The target is a bacterial acylphosphatase.

Target sequence: METRCYTVTGRVQGVGFRFTARQTARKLEIKGWVRNNPDGSVTVLAHAERHALDALESFLQRGPYGARVDGVDVEIVENTDVGEEFHVRH

Starting antibody Fv, numbered sequentially along each chain: VH: QVQLQQPGAELVKPGASVRLSCKASGYDFTYHRIYWVRQRPGQGLQSIGGINPRNGRANFNERFKTKATLTVDKSSSIAYLQLNSLTSEDSAVYYCTRNGFKIDSKGFAYWGQGTLVTVSA VL: DIQMTQTTSSLSASLGDRVTISCRASQDISNYLNWYQQKPDGTVKLLIYYASNLESGVSSRFSGSGSGTDYSLTIKNLEQEDIATYFCQQSYSKLRTFGGGTKLEIK

Here is the predicted structure of the unmutated complex.
Amino acid sequence: METRCYTVTGRVQGVGFRFTARQTARKLEIKGWVRNNPDGSVTVLAHAERHALDALESFLQRGPYGARVDGVDVEIVENTDVGEEFHVRH
Amino acid sequence: QVQLQQPGAELVKPGASVRLSCKASGYDFTYHRIYWVRQRPGQGLQSIGGINPRNGRANFNERFKTKATLTVDKSSSIAYLQLNSLTSEDSAVYYCTRNGFKIDSKGFAYWGQGTLVTVSA
Amino acid sequence: DIQMTQTTSSLSASLGDRVTISCRASQDISNYLNWYQQKPDGTVKLLIYYASNLESGVSSRFSGSGSGTDYSLTIKNLEQEDIATYFCQQSYSKLRTFGGGTKLEIK
């Protein structure tokens, strides 16, 4: 188990990214959250086993229909904000 | 514990290129961007750019776009800064850095000791 | 690149004083603002991240404040070891930028 913080850049807001990310994360039993950032990027905080996180990362690289993903940055972070589920944050 | 190890000094001739190394240890190298910072004698800190070791993609501050190249060697956990067409104005200390581990901690919590590059005619 | 301005390039103050160092961004940076201390030997240390969060192991004599484009670092009860240059930095963008620095001297 580890916690990853992804930053997704591109045309990624207003395209259903957060809700599709939540759907994907819940299927993979990943805990955490997703939010839009003021700079137009999306942050995804995800806590799970590495193989589940790698699967989520593959989705983040593609994005939902209508998105253009220009980049996905990742950092391993200390887990202080993860609950029992995966939520959209505003 | 996170460490970023840099050689102490490099002496180079004008017109040459130099490749500065930053050996990372104590963490999973591919999960954290490496940033580079320059400080010329008597001057402030200047960001050069950063590199994502996971995919090798780099971004550069405007003044360094043609001066600098960033690469990584994942297998040895080394980040590299290459500086081209050196002039005396490139004489400076060059630091590698990394963000801290906390969410929203985008501050550079970890610094190499810096490499002093001296460009002498 | 986002411009960061520290209009005061140097300050002199007495031991025990309270000083405030200002930093202004060329655009709203949403509290993605960090403060660093560089000692005369060149060692750089993160003091404050995200405008107001104190980095682990940093004295509580340091505090950060501000929002939007205007940010401040406050140092209370100045000590001899606070002789350093202080830099602000925006981390809103991947293309980080630093302010020009404020050199603090103790008279």

Nothing here was measured in a lab: every structure is computed, and each effect is called from a prediction model's assessment of the interface.

## Round 1

Heavy His32 (CDR-H1) rests against the target's Glu75 and Ile76, and heavy Lys106 (CDR-H3) forms a salt bridge with Glu75. What is the verdict on heavy p.His32Lys + p.Lys106Thr?

Result: Predicted to be strongly detrimental. No reliable complex emerges, so either mutation could be responsible.

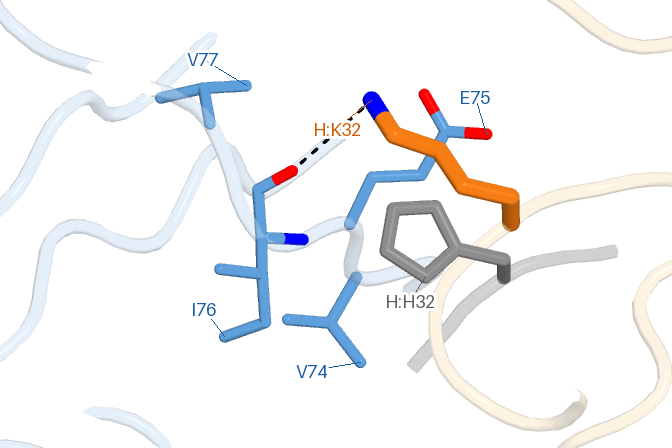
Heavy p.His32Lys near target Glu75 and Ile76, with the old side chain gray, the new one orange and the target blue. Here and below, any dashes link polar atoms that lie close in one sampled model; only those that persist from model to model count as bonds in the text.

## Round 2

Heavy Arg33 pairs with target Asp73, while light Ser30 (CDR-L1) grazes target Pro38. Does heavy p.Arg33Lys + light p.Ser30Ala cost any binding?

Result: No, predicted binding holds. Lys33 keeps the salt bridge and Ala30 settles against Pro38, suggesting that either positive side chain serves. The starting design remains the current lead.

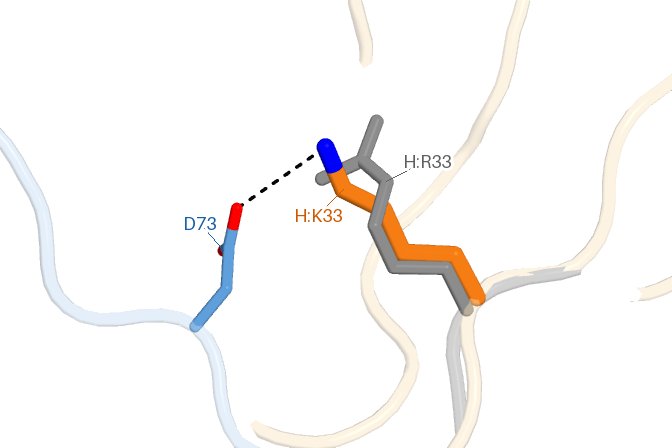
Heavy p.Arg33Lys beside target Asp73.

## Round 3

Heavy Arg54 (CDR-H2) touches target Val74 and pairs with Glu57, though it lies near the like-charged Arg4. Heavy Phe101 (CDR-H3) meets target Glu78 through packing and a backbone hydrogen bond. Does heavy p.Arg54Asn + p.Phe101Glu help or harm?

Result: It harms predicted binding severely, leaving no dependable pose. Glu101 might repel Glu78, but Arg54's charge disappears too.

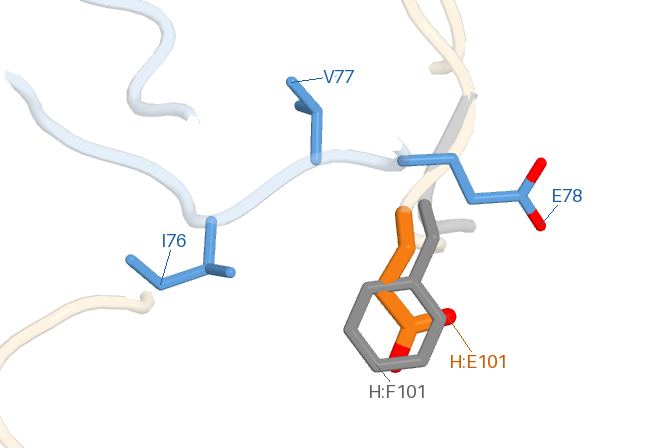
Heavy p.Phe101Glu near target Ile76, Val77 and Glu78.

## Round 4

Heavy His32 lies against target Glu75 and Ile76, and light Tyr92 (CDR-L3) against target Asp39. How would affinity compare with heavy p.His32Phe + light p.Tyr92His?

Result: Much lower predicted affinity than the current lead. The binder cannot be placed confidently. Both substitutions of His32 so far have fared badly, though neither came alone.

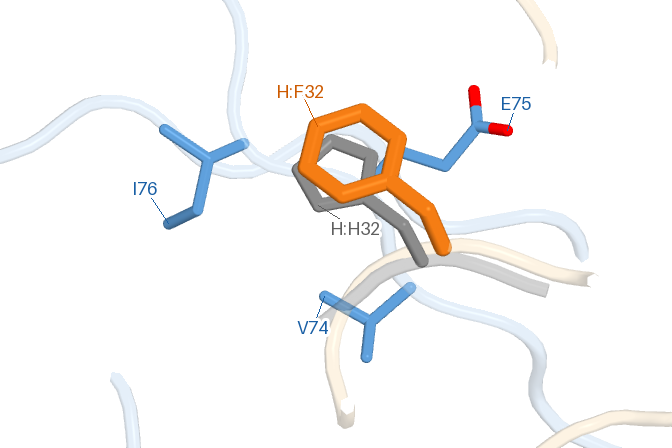
Heavy p.His32Phe near target Val74, Glu75 and Ile76.

## Round 5

Heavy Tyr31 (CDR-H1) hydrogen-bonds to target Arg4 and leans on Arg4, Val74 and Ile76; heavy Arg33 pairs with Asp73. What is the verdict on heavy p.Tyr31Met + p.Arg33Met?

Result: Neutral in the prediction, so neither is kept. Met31 preserves the packing without the hydrogen bond, and Met33 makes no lasting contact. Both polar links seem dispensable here.

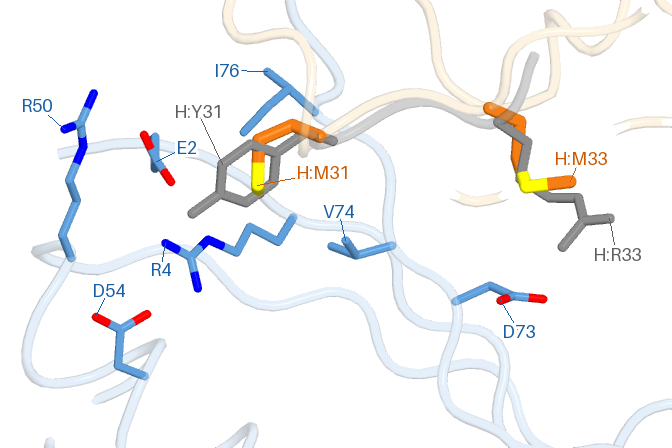
Heavy p.Tyr31Met + p.Arg33Met near target Arg4, Asp73, Val74 and Ile76.

## Round 6

In CDR-H3, heavy Asn99 hydrogen-bonds to target Glu75, and heavy Phe101 lies along Glu78. Does heavy p.Asn99Arg + p.Phe101Trp cost any binding?

Result: No, it gains predicted binding and becomes the current lead. Arg99 forms a salt bridge with Glu75, while Trp101 keeps the Glu78 contacts and reaches Ile76. Charge pairing and a broader ring plausibly outweigh losses elsewhere, including heavy Asp104's bridge to target Arg35.

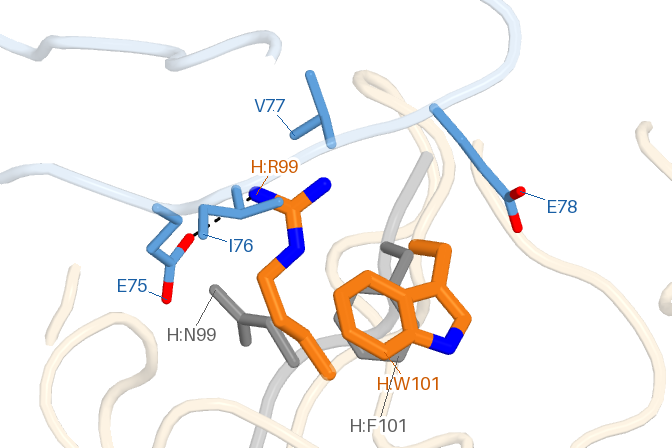
Heavy p.Asn99Arg + p.Phe101Trp along target Glu75 to Glu78.

## Round 7

Heavy Tyr31 contacts target Arg4, Val74 and Ile76, now also bonding backbone to backbone with Ile76. Heavy Arg54 meets Glu57 and Val74. Does heavy p.Tyr31Asp + p.Arg54Tyr help or harm?

Result: It does great harm in the prediction. With no credible pose, the two effects cannot be separated.

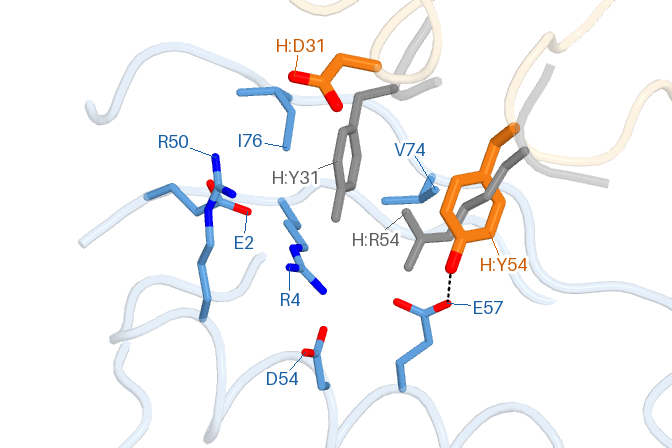
Heavy p.Tyr31Asp + p.Arg54Tyr near target Arg4, Glu57, Val74 and Ile76.

## Round 8

Heavy Arg99 presses against target Glu75 and pairs with its charge. How would affinity compare with heavy p.Arg99Phe alone?

Result: Lower predicted affinity than the current lead. Phe99 only brushes Glu75, and a new bridge from heavy Lys102 to target Glu78 does not make up the loss. The carboxylate apparently prefers a charged partner to a nonpolar ring.

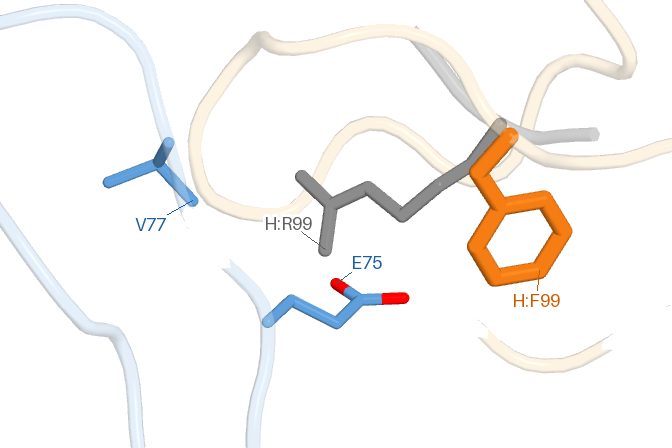
Heavy p.Arg99Phe near target Glu75 and Val77.

## Round 9

Heavy His32 touches target Glu75 and hydrogen-bonds to Ile76's backbone; heavy Arg33 makes a backbone hydrogen bond to Glu75. What is the verdict on heavy p.His32Asp + p.Arg33Val?

Result: Strongly detrimental, as predicted without any settled pose. Adding an acid and removing a positive charge may both sit poorly beside Glu75.

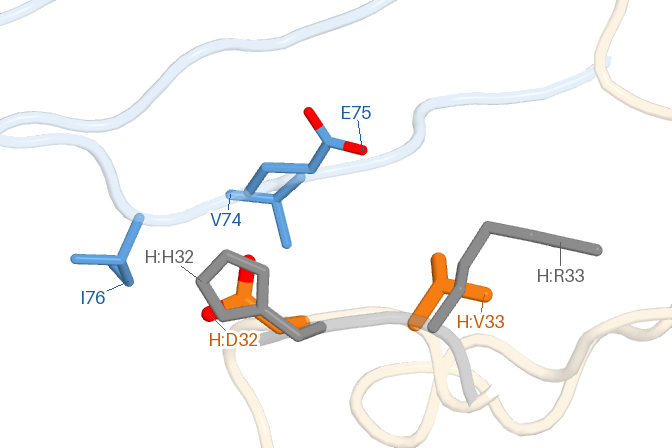
Heavy p.His32Asp + p.Arg33Val near target Val74, Glu75 and Ile76.

## Round 10

Heavy Arg33 bonds to target Glu75, and heavy Arg54 reaches Glu57 and Val74. Does heavy p.Arg33Val + p.Arg54Val cost any binding?

Result: Yes, much predicted binding is lost, and the docking becomes uncertain. Since uncharged Met33 was tolerated earlier, valine's branched shape or the loss of Arg54 may matter more than charge at 33.

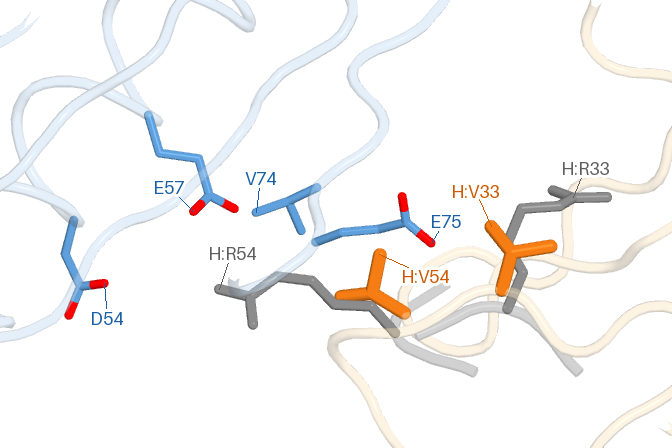
Heavy p.Arg33Val + p.Arg54Val near target Glu57, Val74 and Glu75.

## Round 11

Heavy Asp28 (CDR-H1) pairs with target Arg50, and heavy Ile103 (CDR-H3) nestles against target Cys5, Trp33 and Leu45. Does heavy p.Asp28Tyr + p.Ile103Val help or harm?

Result: It harms predicted binding. Tyr28 hydrogen-bonds to Arg50 and touches Ile76, while Val103 exchanges Cys5 for Val77. The lost salt bridge is a possible cause.

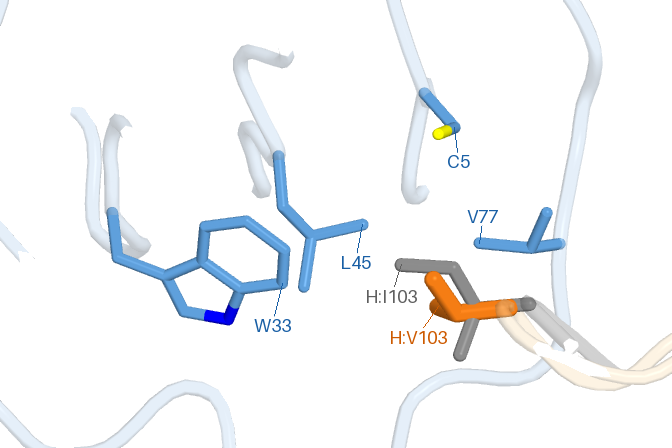
Heavy p.Ile103Val among target Cys5, Trp33, Leu45 and Val77.

## Round 12

Heavy Arg99 pairs with target Glu75, while heavy Lys102 (CDR-H3) skims Glu78. How would affinity compare with heavy p.Arg99Tyr + p.Lys102Leu?

Result: Far lower predicted affinity, with no trustworthy pose. Two positive charges vanish from an acidic stretch, which fits round 8.

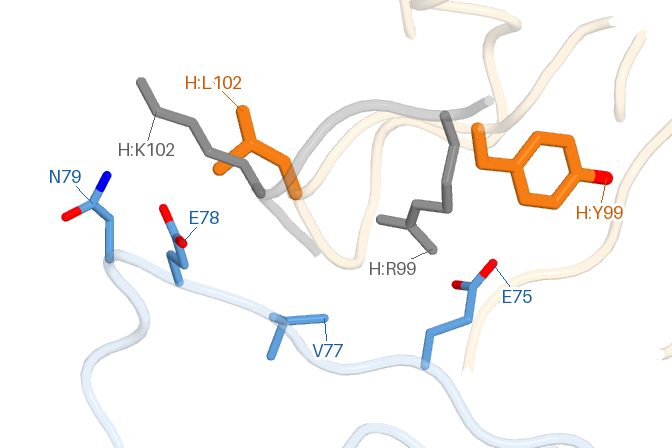
Heavy p.Arg99Tyr + p.Lys102Leu near target Glu75 and Glu78.

## Round 13

Heavy Tyr31 contacts target Arg4, Val74 and Ile76, while light Tyr92 now just grazes target Pro38 and Asp39. What is the verdict on heavy p.Tyr31Leu + light p.Tyr92Trp?

Result: Predicted to be very detrimental. Leu31 loses Arg4, Trp92 finds no steady partner, and heavy His32 and Arg33 lose contacts with Glu75. A bulky Trp92 might unsettle the fit, but neither mutation is isolated.

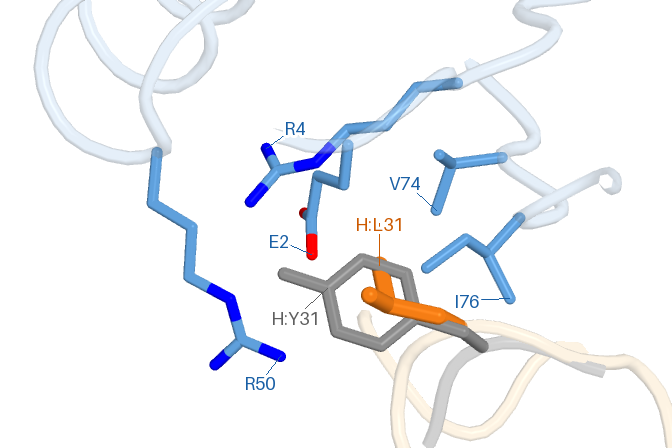
Heavy p.Tyr31Leu near target Arg4, Val74 and Ile76.

## Round 14

Heavy Arg54 meets target Glu57 and Val74; heavy Ile103 sits against Cys5, Trp33 and Leu45. Does heavy p.Arg54Thr + p.Ile103Val cost any binding?

Result: Yes, predicted binding drops. Val103 again trades Cys5 for Val77. Thr54 loses the salt bridge and scarcely reaches Val74, suggesting that arginine's length or charge is useful.

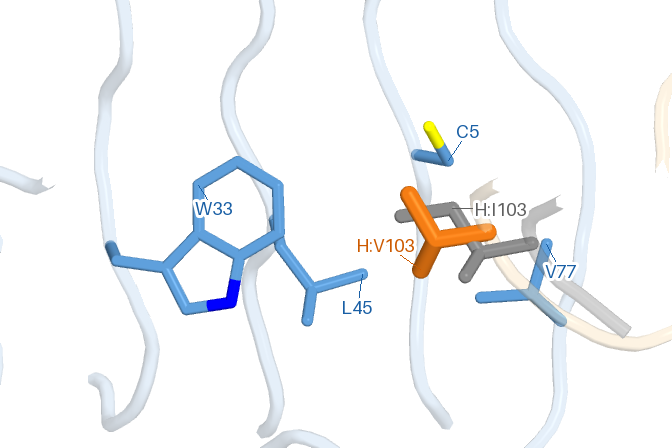
Heavy p.Ile103Val beside target Cys5, Trp33, Leu45 and Val77.

## Round 15

Heavy Ile103 touches target Cys5, Trp33 and Leu45, and light Tyr92 skims target Pro38 and Asp39. Does heavy p.Ile103Val + light p.Tyr92Val help or harm?

Result: It helps predicted binding, and both mutations enter the current lead. Val103 keeps Trp33 and Leu45. Val92 still makes only glancing contact, but light Tyr32 now meets Pro38 and light Ser93 meets Asp39. A smaller residue at 92 may let these loops approach. Valine at 103 is evidently acceptable here, casting suspicion on its partners in rounds 11 and 14.

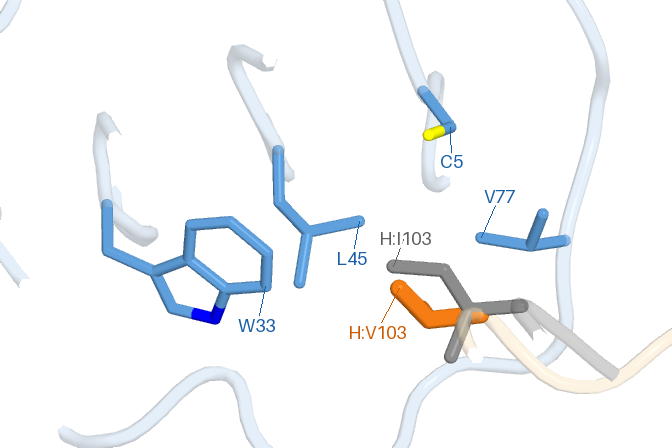
Heavy p.Ile103Val with target Cys5, Trp33, Leu45 and Val77.

## Round 16

Heavy Tyr31 rests on target Val74 and Ile76, and heavy Val103 on Trp33 and Leu45. How would affinity compare with heavy p.Tyr31Arg + p.Val103Arg?

Result: Much lower predicted affinity, without a convincing pose. Both mutations put positive charge on hydrophobic surfaces near target arginines, so either could be unfavorable.

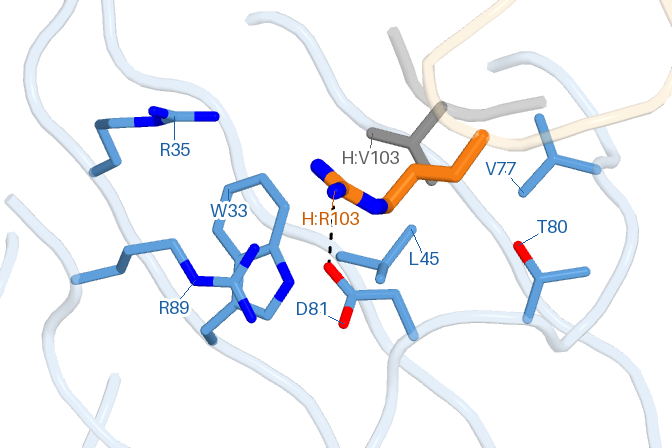
Heavy p.Val103Arg near target Trp33, Arg35, Leu45 and Arg89.

## Round 17

Heavy Tyr31 touches target Val74 and Ile76 and bonds to Ile76's backbone. What is the verdict on heavy p.Tyr31Asp alone?

Result: Beneficial in the prediction, and it is kept. Asp31 retains both Ile76 contacts. Heavy Asn52 gains a hydrogen bond to Val74's backbone and light Tyr50 one to target Arg35, while heavy Arg54 loses its Glu57 bridge. An acid may suit the nearby Arg4, but no salt bridge appears, so the contacts explain the gain only partly. Round 7's loss now points toward Tyr54, although the background differed.

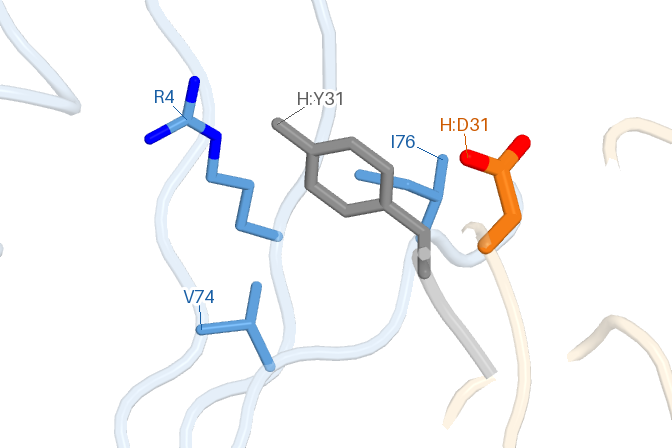
Heavy p.Tyr31Asp near target Arg4, Val74 and Ile76.

## The overall best design

Heavy p.Tyr31Asp + p.Asn99Arg + p.Phe101Trp + p.Ile103Val + light p.Tyr92Val gives a confidently modelled interface, predicted to be far better than the start.

Final sequence: VH: QVQLQQPGAELVKPGASVRLSCKASGYDFTDHRIYWVRQRPGQGLQSIGGINPRNGRANFNERFKTKATLTVDKSSSIAYLQLNSLTSEDSAVYYCTRRGWKVDSKGFAYWGQGTLVTVSA VL: DIQMTQTTSSLSASLGDRVTISCRASQDISNYLNWYQQKPDGTVKLLIYYASNLESGVSSRFSGSGSGTDYSLTIKNLEQEDIATYFCQQSVSKLRTFGGGTKLEIK

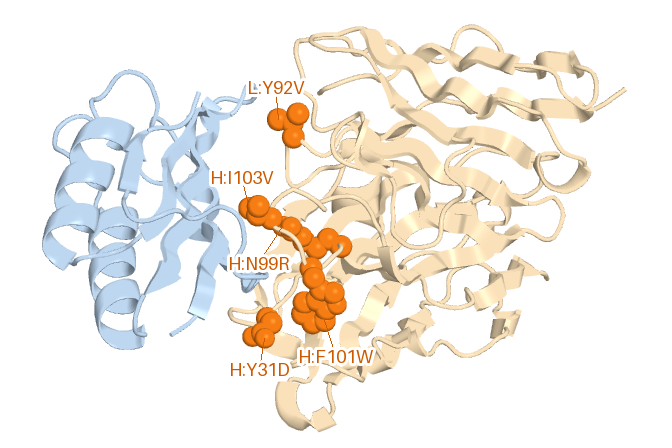
The final complex, with the target pale blue, the binder pale orange and side chains that differ from the start as orange spheres.

## What the target wants

The predictions favor a binder that follows the target from Asp73 to Glu78, answering its acids with positive or polar groups. The best-supported choice is arginine at heavy 99, facing Glu75. Heavy His32 bonds to Glu75 and Ile76, while heavy Arg33 and Asn52 engage Asp73. Backbone hydrogen bonds from heavy 31 and 101 hold Ile76 and Glu78, with aspartate favored over tyrosine at 31 and tryptophan well accommodated at 101.

The target's Trp33 and Leu45 suit a compact hydrophobic residue at heavy 103. On the light chain, Tyr32 and Tyr50 hydrogen-bond to target Arg35, and valine fits at 92, beside Pro38 and Asp39.

The predictions disfavor aromatic rings at heavy 99. Evidence from paired mutations, which is less certain, also argues against replacing heavy His32, Arg54 or Asp28, and against glutamate at heavy 101, arginine at heavy 31 or 103, and tryptophan at light 92.